# Editing a helical minibinder against a Knr4/Smi1-like protein

An arginine on a loop marks one edge of this site on the Knr4/Smi1-like domain-containing protein from Actinomycetes. Beside it lie an acidic helix and a patch of strands and loops lined largely with small residues. The binder was a 94-residue miniprotein that met this surface with two helices.

Target sequence: MSEPTGLDALRRLMPPPKDGDTTVDWAALATSWGKPFPDDFRRFMEVYGAGAVQNYLSIGRPEPKVPLDQAPRDGMVIETANAEADWETEEKSPELEGTSPVLISWGVSATADMLCWDASNDDPAKWPVVVYHRNDCLWSRYDCGMVEFLVRNFRAEWPENPLGGEFLWDVSEVTFQAQG

Starting binder: MKLSEEEKEEFIEEFDEIMYVLDELIIEVRENKKAIKEEKKKYEEERKGDGGGGDSGTPPPPKFEIKLDFLSFILDALMIFKFAIIFFMWSILP

The predicted pose of the binder on its target:
Amino acid sequence: MSEPTGLDALRRLMPPPKDGDTTVDWAALATSWGKPFPDDFRRFMEVYGAGAVQNYLSIGRPEPKVPLDQAPRDGMVIETANAEADWETEEKSPELEGTSPVLISWGVSATADMLCWDASNDDPAKWPVVVYHRNDCLWSRYDCGMVEFLVRNFRAEWPENPLGGEFLWDVSEVTFQAQG
Amino acid sequence: MKLSEEEKEEFIEEFDEIMYVLDELIIEVRENKKAIKEEKKKYEEERKGDGGGGDSGTPPPPKFEIKLDFLSFILDALMIFKFAIIFFMWSILP
């Protein structure tokens, strides 16, 4: 029987900041991206906001999709473009070969791993996490949402650590620093 | 002592300019890497029919792999540096 992996489990491992609530116009963002965002990400933003996990993993602030020359240089639009570029040139694990995911970036690690969703499904609750492993030059899929990905990473529940650094692997006391 | 909203905007603009230059370098490195991969693919396709009996078994020329390794190293370094700058910006924008 697996342990719970939702937001309550996340809060127990990673205490939220006192004033982490981020106000987001989710309807406007959904319009700009052409996609509704997953409920776990929206609730993450209500409880934590954008910020850094263990000073190692940056969780992207929700922002409207605009042309690249108008986008903030530290946000989801730019990192989605980076992910799309690396998708074009880098190797894929067998479950991803021949696929054409709709990538949306939600995080980047200090070892420049890229954490995305495949937003192909109309139901955002079904979006898997797709990770570019910088050290392996390889894309892999994780059939879970963002919050479950984090919780399972902290519990070391994957066959191997998905990220280049060990800061989020097999840890029971996780620090989150809100960016605001 | 505190940054005004105007001073914050000037600071953000300065870092956006640096990030723009960095993004342009990243794009160039990716384009070069893509071009080398296409060259390697073309080279390997031209040799498919030659491998049966007369080929010495020579792998792709070392220059393809060396170039790809170098460009991957540079790309990784640039991406890591980009993230470091993003973290720095976030640390000073409360």

All structures and outcomes described here were predicted computationally, and none has been tested by experiment.

At the start, the binder's first helix met that arginine, target Arg73, with Asp16, Met19 and Asp23, then laid Arg30, Lys33, Lys34 and Lys37 along the acidic helix and the loop after it. The binder's second helix supplied mostly hydrophobic packing, together with salt bridges from its Asp76 to target Arg134 and from its Lys82 to target Glu79. Each round edited the best design so far, called the reference, and was judged against it.

## Round 1: D23A and I26L

With D23A and I26L together in the first helix, the modelled interface deteriorated sharply. Binder Asp23 had formed a salt bridge with target Arg73, while binder Ile26 only grazed target Asn82. The edited binder could not be placed reliably, so there were no new contacts to read. Losing the salt bridge is a plausible cause, but the effects of the two edits could not be separated. Neither was kept.

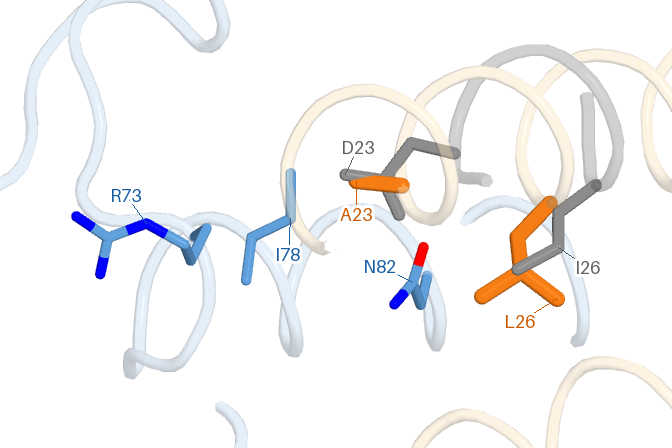
D23A and I26L near target Arg73, Ile78 and Asn82, with old side chains in gray, new ones in orange and target residues in blue. Here and below, any dashes link polar atoms that lie close in one sampled model; only those that persist from model to model count as bonds in the text.

## Round 2: R30K

R30K, further along the first helix, reduced predicted binding. Binder Arg30 had hydrogen-bonded to target Asn82, rested against Asn82 and Ala85, and paired with Asp86, though it also lay near the positive target Arg134. The lysine variant gave no trustworthy pose. Lysine retains the charge without arginine's broad hydrogen-bonding group, so it may have kept the repulsion while losing some of the compensation. The starting design remained the reference.

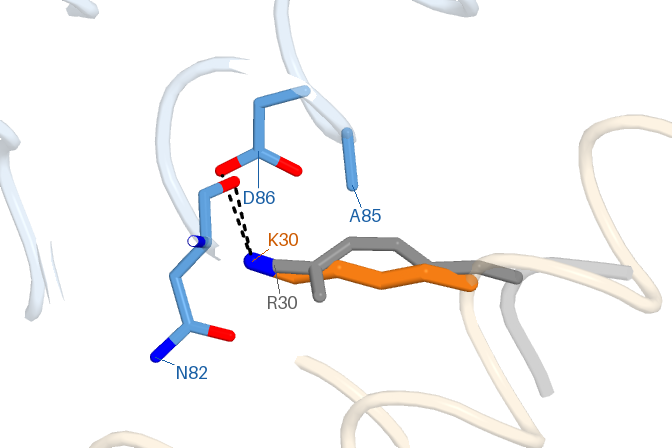
R30K beside target Asn82, Ala85 and Asp86.

## Round 3: F83Y

The calculation favored F83Y, in the second helix. Binder Phe83 had lain against target Ser58, Val108, Ser109 and Ala110. Tyrosine held on to Val108, packed against target Glu79 and Ala112, and hydrogen-bonded to Glu79, while binder Met79 lost touch with target Asn82. The added hydroxyl probably paid off because a carboxylate was within reach as a partner. Tyr83 was carried forward.

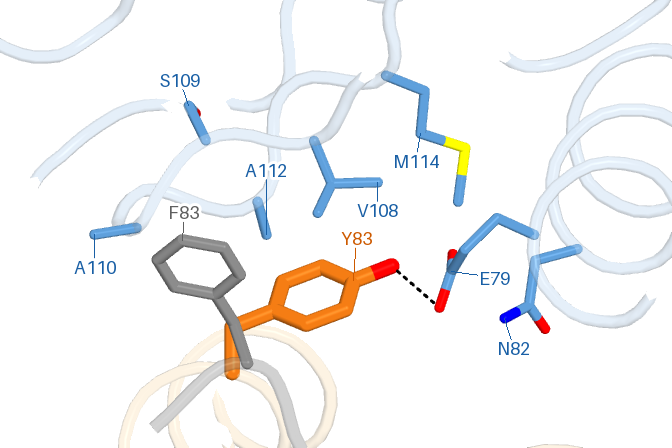
F83Y among target Glu79, Val108, Ser109, Ala110 and Ala112.

## Round 4: R30H

Predicted affinity increased greatly with R30H. The histidine simply rested on target Ala85, giving up the arginine's hydrogen bond to target Asn82 and its salt bridge with Asp86, but also ending the close approach of like charges at target Arg134. Elsewhere, binder Lys82 gained a hydrogen bond to the backbone of target Arg73, binder Tyr83 traded target Ala112 for Ser58, and binder Trp90 lost its hydrogen bond to target Asp74.

Taken with the lysine result, this suggests that a compact, mostly neutral side chain suits the spot better than a long cation. The design with His30 and Tyr83 became the reference.

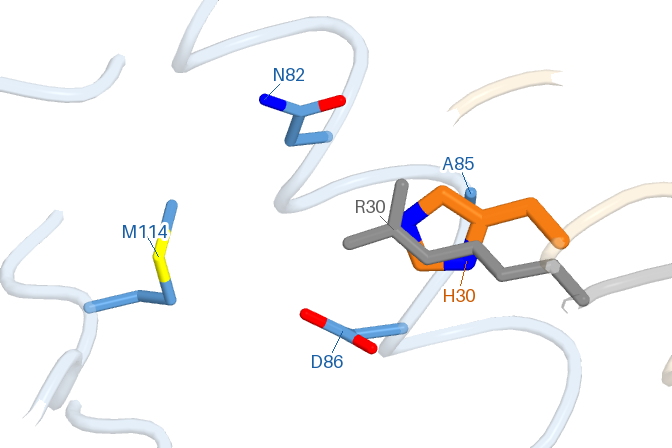
R30H with target Asn82, Ala85, Asp86 and Met114.

## Round 5: I26E

I26E was strongly disfavored by the calculation. Where binder Ile26 had just brushed target Asn82, glutamate put a negative charge near target Glu79. Binder Asp23 also came close to the like-charged target Asp74, binder Lys34 lost its salt bridge with target Glu88, and binder Lys37 lost its hydrogen bond to the backbone of target Thr89. Repulsion from the acidic surface may have unsettled much of the first helix. Ile26 stayed.

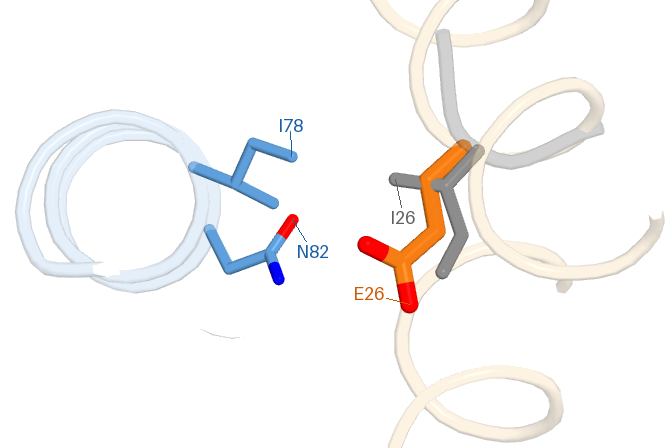
I26E near target Ile78 and Asn82, with the old binder laid onto the new pose.

## Round 6: F87V

Predicted binding was reduced by F87V, in the second helix. The ring of binder Phe87 had spanned target Ala52, Asn55, Tyr56, Ser58 and Ala110, and valine no longer reached Ala52 or Ser58. Nearby packing rearranged, with binder Ile80 moving from target Thr111 to Ala112 and binder Tyr83 leaving Ser58. A short branched side chain seems too small to cover this patch, and the phenylalanine was retained.

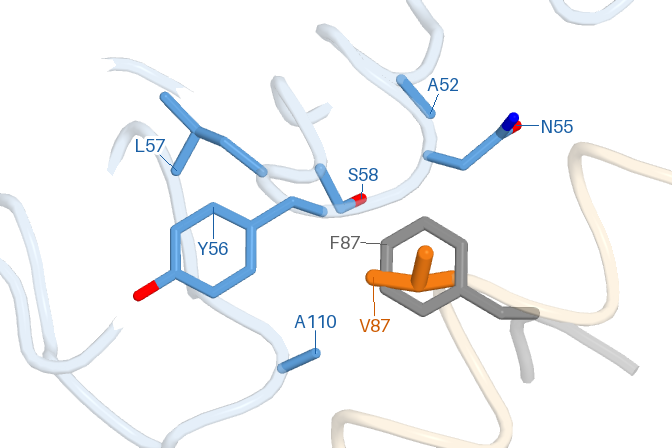
F87V against target Ala52, Asn55, Tyr56, Ser58 and Ala110.

## Round 7: Y43R

Y43R left predicted binding essentially unchanged. Binder position 43 lies on the first helix beyond the contact region, and neither tyrosine nor arginine engaged the target consistently. An added positive charge apparently offers little without an acidic partner in reach. The edit was not adopted.

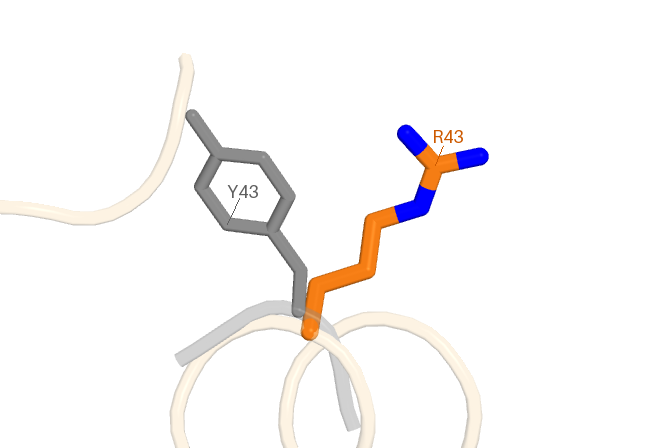
Y43R, with no target residue close enough to be drawn.

## Round 8: I26W

The modelled interface deteriorated with I26W. In place of isoleucine's glancing touch, tryptophan lay against target Asn82, Ala85 and Asp86. Binder His30 also gained hydrogen bonds to target Thr89 and the Ala85 backbone, and binder Tyr20 reached target Arg73. These gains do not explain the result, and they show that added contact need not mean a better design. The reference kept Ile26.

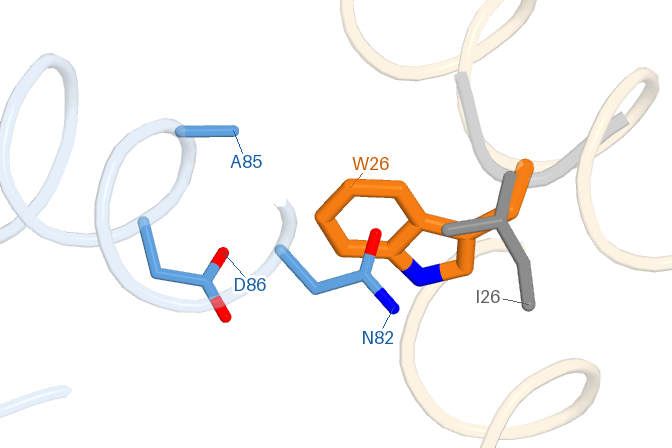
I26W beside target Asn82, Ala85 and Asp86.

## Round 9: K82Q

K82Q, in the second helix, decreased predicted affinity. Binder Lys82 had made a salt bridge with target Glu79 and a hydrogen bond to the backbone of target Arg73. Glutamine replaced these with a hydrogen bond to target Asp74, and the salt bridge from binder Asp23 to Arg73 disappeared too. A positive charge appears useful in this acidic corner, so the lysine stayed.

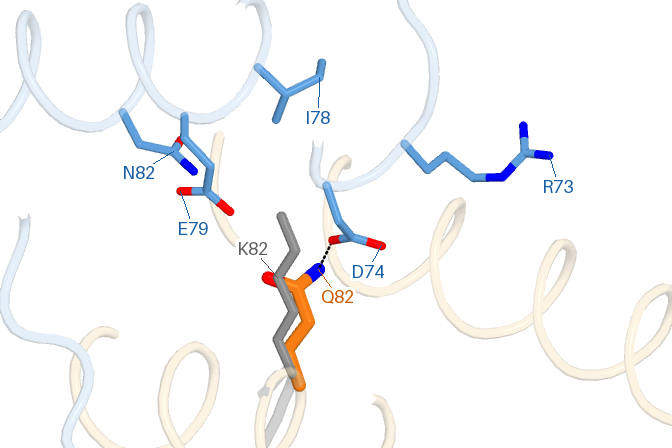
K82Q near target Arg73, Asp74, Ile78 and Glu79.

## Round 10: K34D and I80L

The pairing of K34D and I80L, one edit on each helix, was expected to hurt binding. Binder Lys34 had formed a salt bridge with target Glu88, whereas aspartate found no lasting partner. At binder position 80, leucine lay against target Arg134 instead of Thr111. The whole pose shifted, taking binder Met19 and Asp23 off target Arg73 and binder His30 off target Ala85. Reversing a charge opposite a glutamate is a likely liability, but the leucine's different shape may also have contributed. Both edits were dropped.

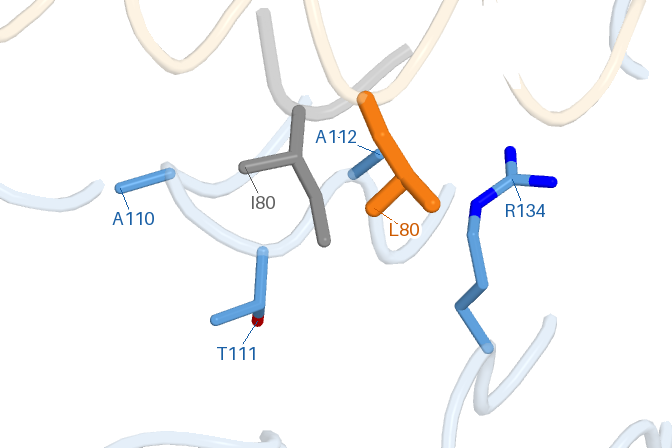
I80L with target Ala110, Thr111, Ala112 and Arg134.

## Round 11: K33F

K33F brought a large decrease in predicted affinity. Binder Lys33, on the first helix, had paired with Glu90 in a target loop, and phenylalanine leaned on target Thr89 instead. Binder His30 gained a hydrogen bond to target Asp86, but binder Lys34 and Lys37 lost their packing against target Glu88 and Thr89, and binder Lys82 lost its backbone hydrogen bond to target Arg73. This polar edge seems to reward charge pairing more than hydrophobic bulk. Lys33 was retained.

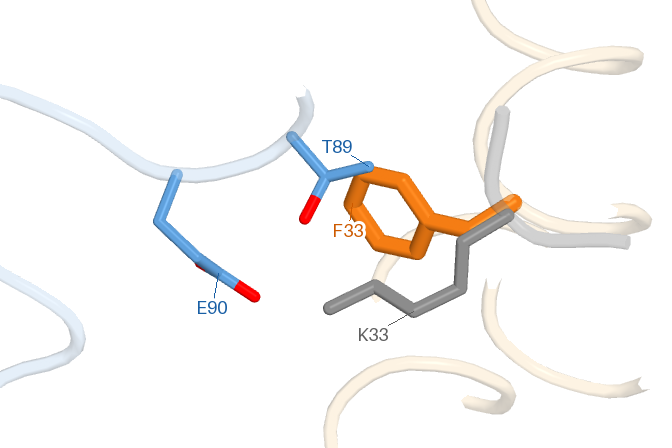
K33F next to target Thr89 and Glu90.

## Round 12: H30Y

The calculation disfavored H30Y. Binder His30 had touched only target Ala85, while tyrosine extended to Asn82 and Asp86 and hydrogen-bonded to the latter. Binder Lys34, however, stopped packing against target Glu88. The contacts give no clear explanation, although histidine's advantage over arginine, lysine and tyrosine is consistent with a preference for a shorter side chain. His30 remained.

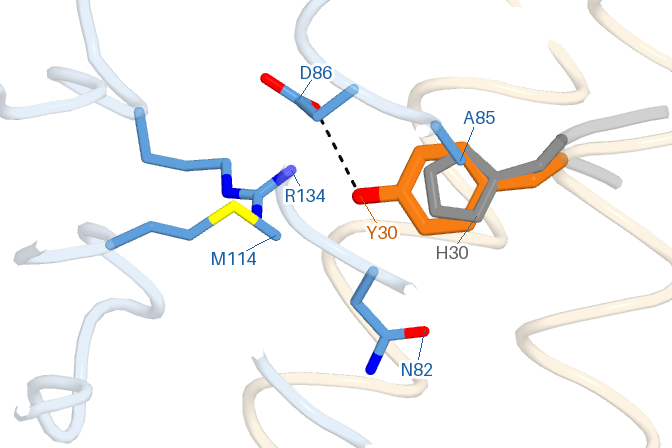
H30Y among target Asn82, Ala85, Asp86 and Arg134.

## Round 13: M19L and I26A

Combining M19L with I26A in the first helix greatly reduced predicted binding. Binder Leu19 lay against target Arg73 as methionine had, while binder Ala26 made no consistent contact with the target. Despite some new contacts elsewhere, Arg73 lost both its salt bridge with binder Asp23 and its backbone hydrogen bond with binder Lys82. Binder Ile26 may support the arrangement more than its light touch on target Asn82 suggests, but this pair alone could not assign the blame. The reference stood.

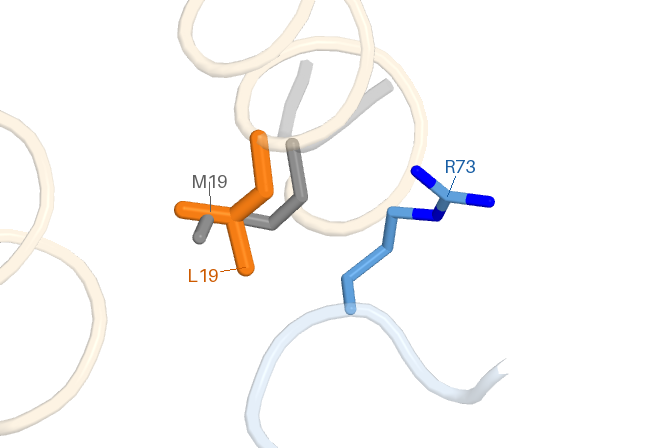
M19L beside target Arg73.

## Round 14: M19V

With M19V, predicted binding was about the same. Valine kept the contact with target Arg73, and binder Tyr20 joined in. This tolerance makes I26A the likelier cause of the previous result, although leucine itself was not tested alone. Met19 stayed in the reference.

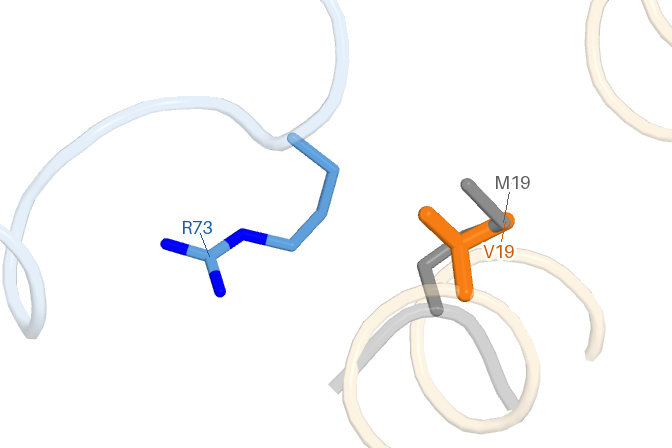
M19V beside target Arg73.

## Round 15: M79K

The modelled interface deteriorated with M79K, in the second helix. Binder Met79 had nestled against target Met114 and Arg134. Lysine gave up that packing and formed a salt bridge with target Asp86, which brought its charge close to Arg134. Binder Arg30 had faced the same situation, and the repulsion and lost packing probably outweighed the new ion pair. The methionine was kept.

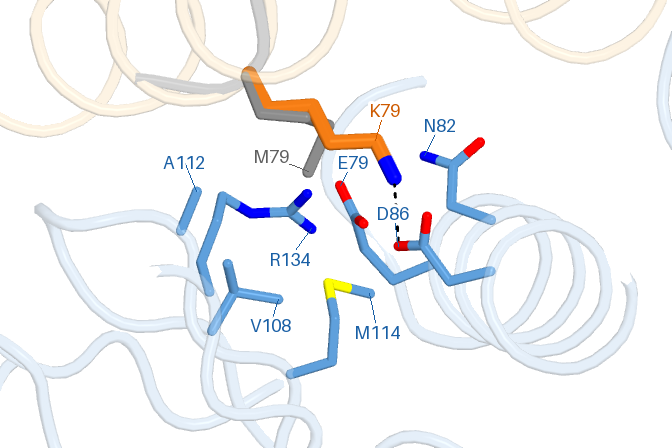
M79K among target Asn82, Asp86, Met114 and Arg134.

## Round 16: I27F and D76E

Predicted binding improved when I27F and D76E were made together. Binder Ile27, on the first helix, had made no stable contact, whereas phenylalanine reached Ile78, Ala81 and Asn82 on the target helix. On the second helix, binder Glu76 still lay against target Arg134 but lacked the aspartate's salt bridge. Binder His30 gained a hydrogen bond to target Asn82, and binder Met79 gained packing against target Asn82 and Ala112.

Covering a nonpolar stretch of the target helix with a ring is an attractive explanation, but neither edit was tried alone. Both entered the reference.

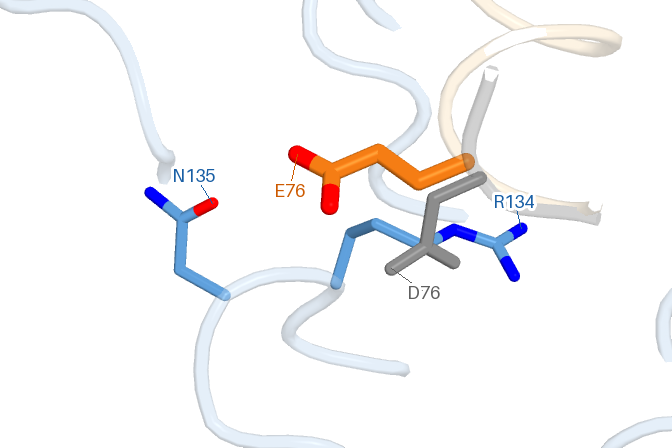
D76E near target Arg134 and Asn135.

## Round 17: M19Q

M19Q made no appreciable difference to predicted affinity. Glutamine lay along target Arg73 just as methionine did, suggesting that this contact needs little more than some side-chain bulk. The edit was not carried forward.

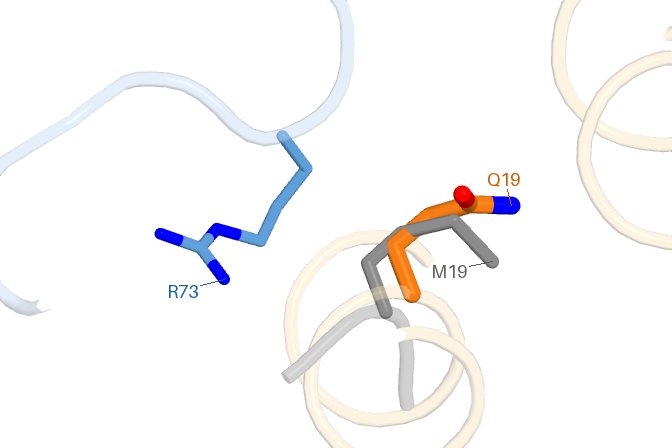
M19Q beside target Arg73.

## The design with I27F, H30, D76E and F83Y

The best design came from round 16 and differed from the start by I27F, R30H, D76E and F83Y. Its predicted binding was greatly improved over the starting binder, and its interface was modelled with confidence.

Final binder: MKLSEEEKEEFIEEFDEIMYVLDELIFEVHENKKAIKEEKKKYEEERKGDGGGGDSGTPPPPKFEIKLDFLSFILEALMIFKYAIIFFMWSILP

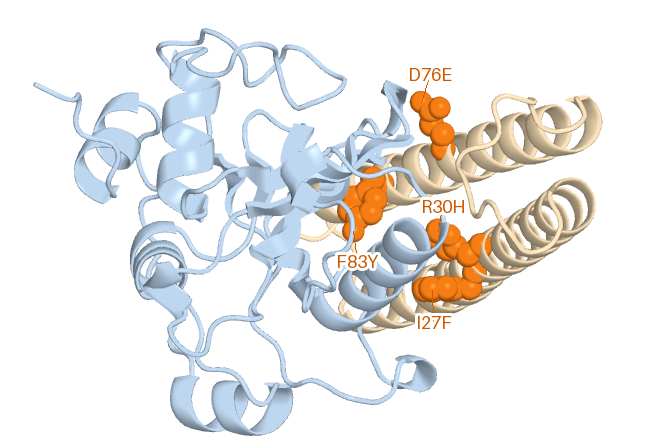
The final complex, with the target in pale blue, the binder in pale orange and the side chains that differ from the start as orange spheres.

## What this target wants from a binder

On the binder's second helix, the predictions favor large aromatic side chains over the target's strands and loops. Binder Phe87 covered more than valine could, and Tyr83 combined packing with a hydrogen bond to target Glu79. Binder Met79, Ile80, Ile86 and Trp90 completed this face, though the last two were never varied. Phe27 on the first helix extended the packing and was favored jointly with Glu76.

The predictions also favor matched charges around that packing: binder Asp23 with target Arg73, and binder Lys82, Lys33 and Lys34 with target Glu79, Glu90 and Glu88, respectively. The evidence is firmest for Lys82 and Lys33, which were edited alone. Binder position 30 did best with a compact histidine, and every design that replaced Ile26 fared worse. Binder position 19 accepted valine or glutamine, and position 43 accepted arginine.

The calculations argue against an acid at binder position 26, close to target Glu79, and against extra aromatic bulk at positions 26, 30 and 33. They also disfavor long positive side chains at binder positions 30 and 79, where a salt bridge to target Asp86 came with the like charge of target Arg134 close by.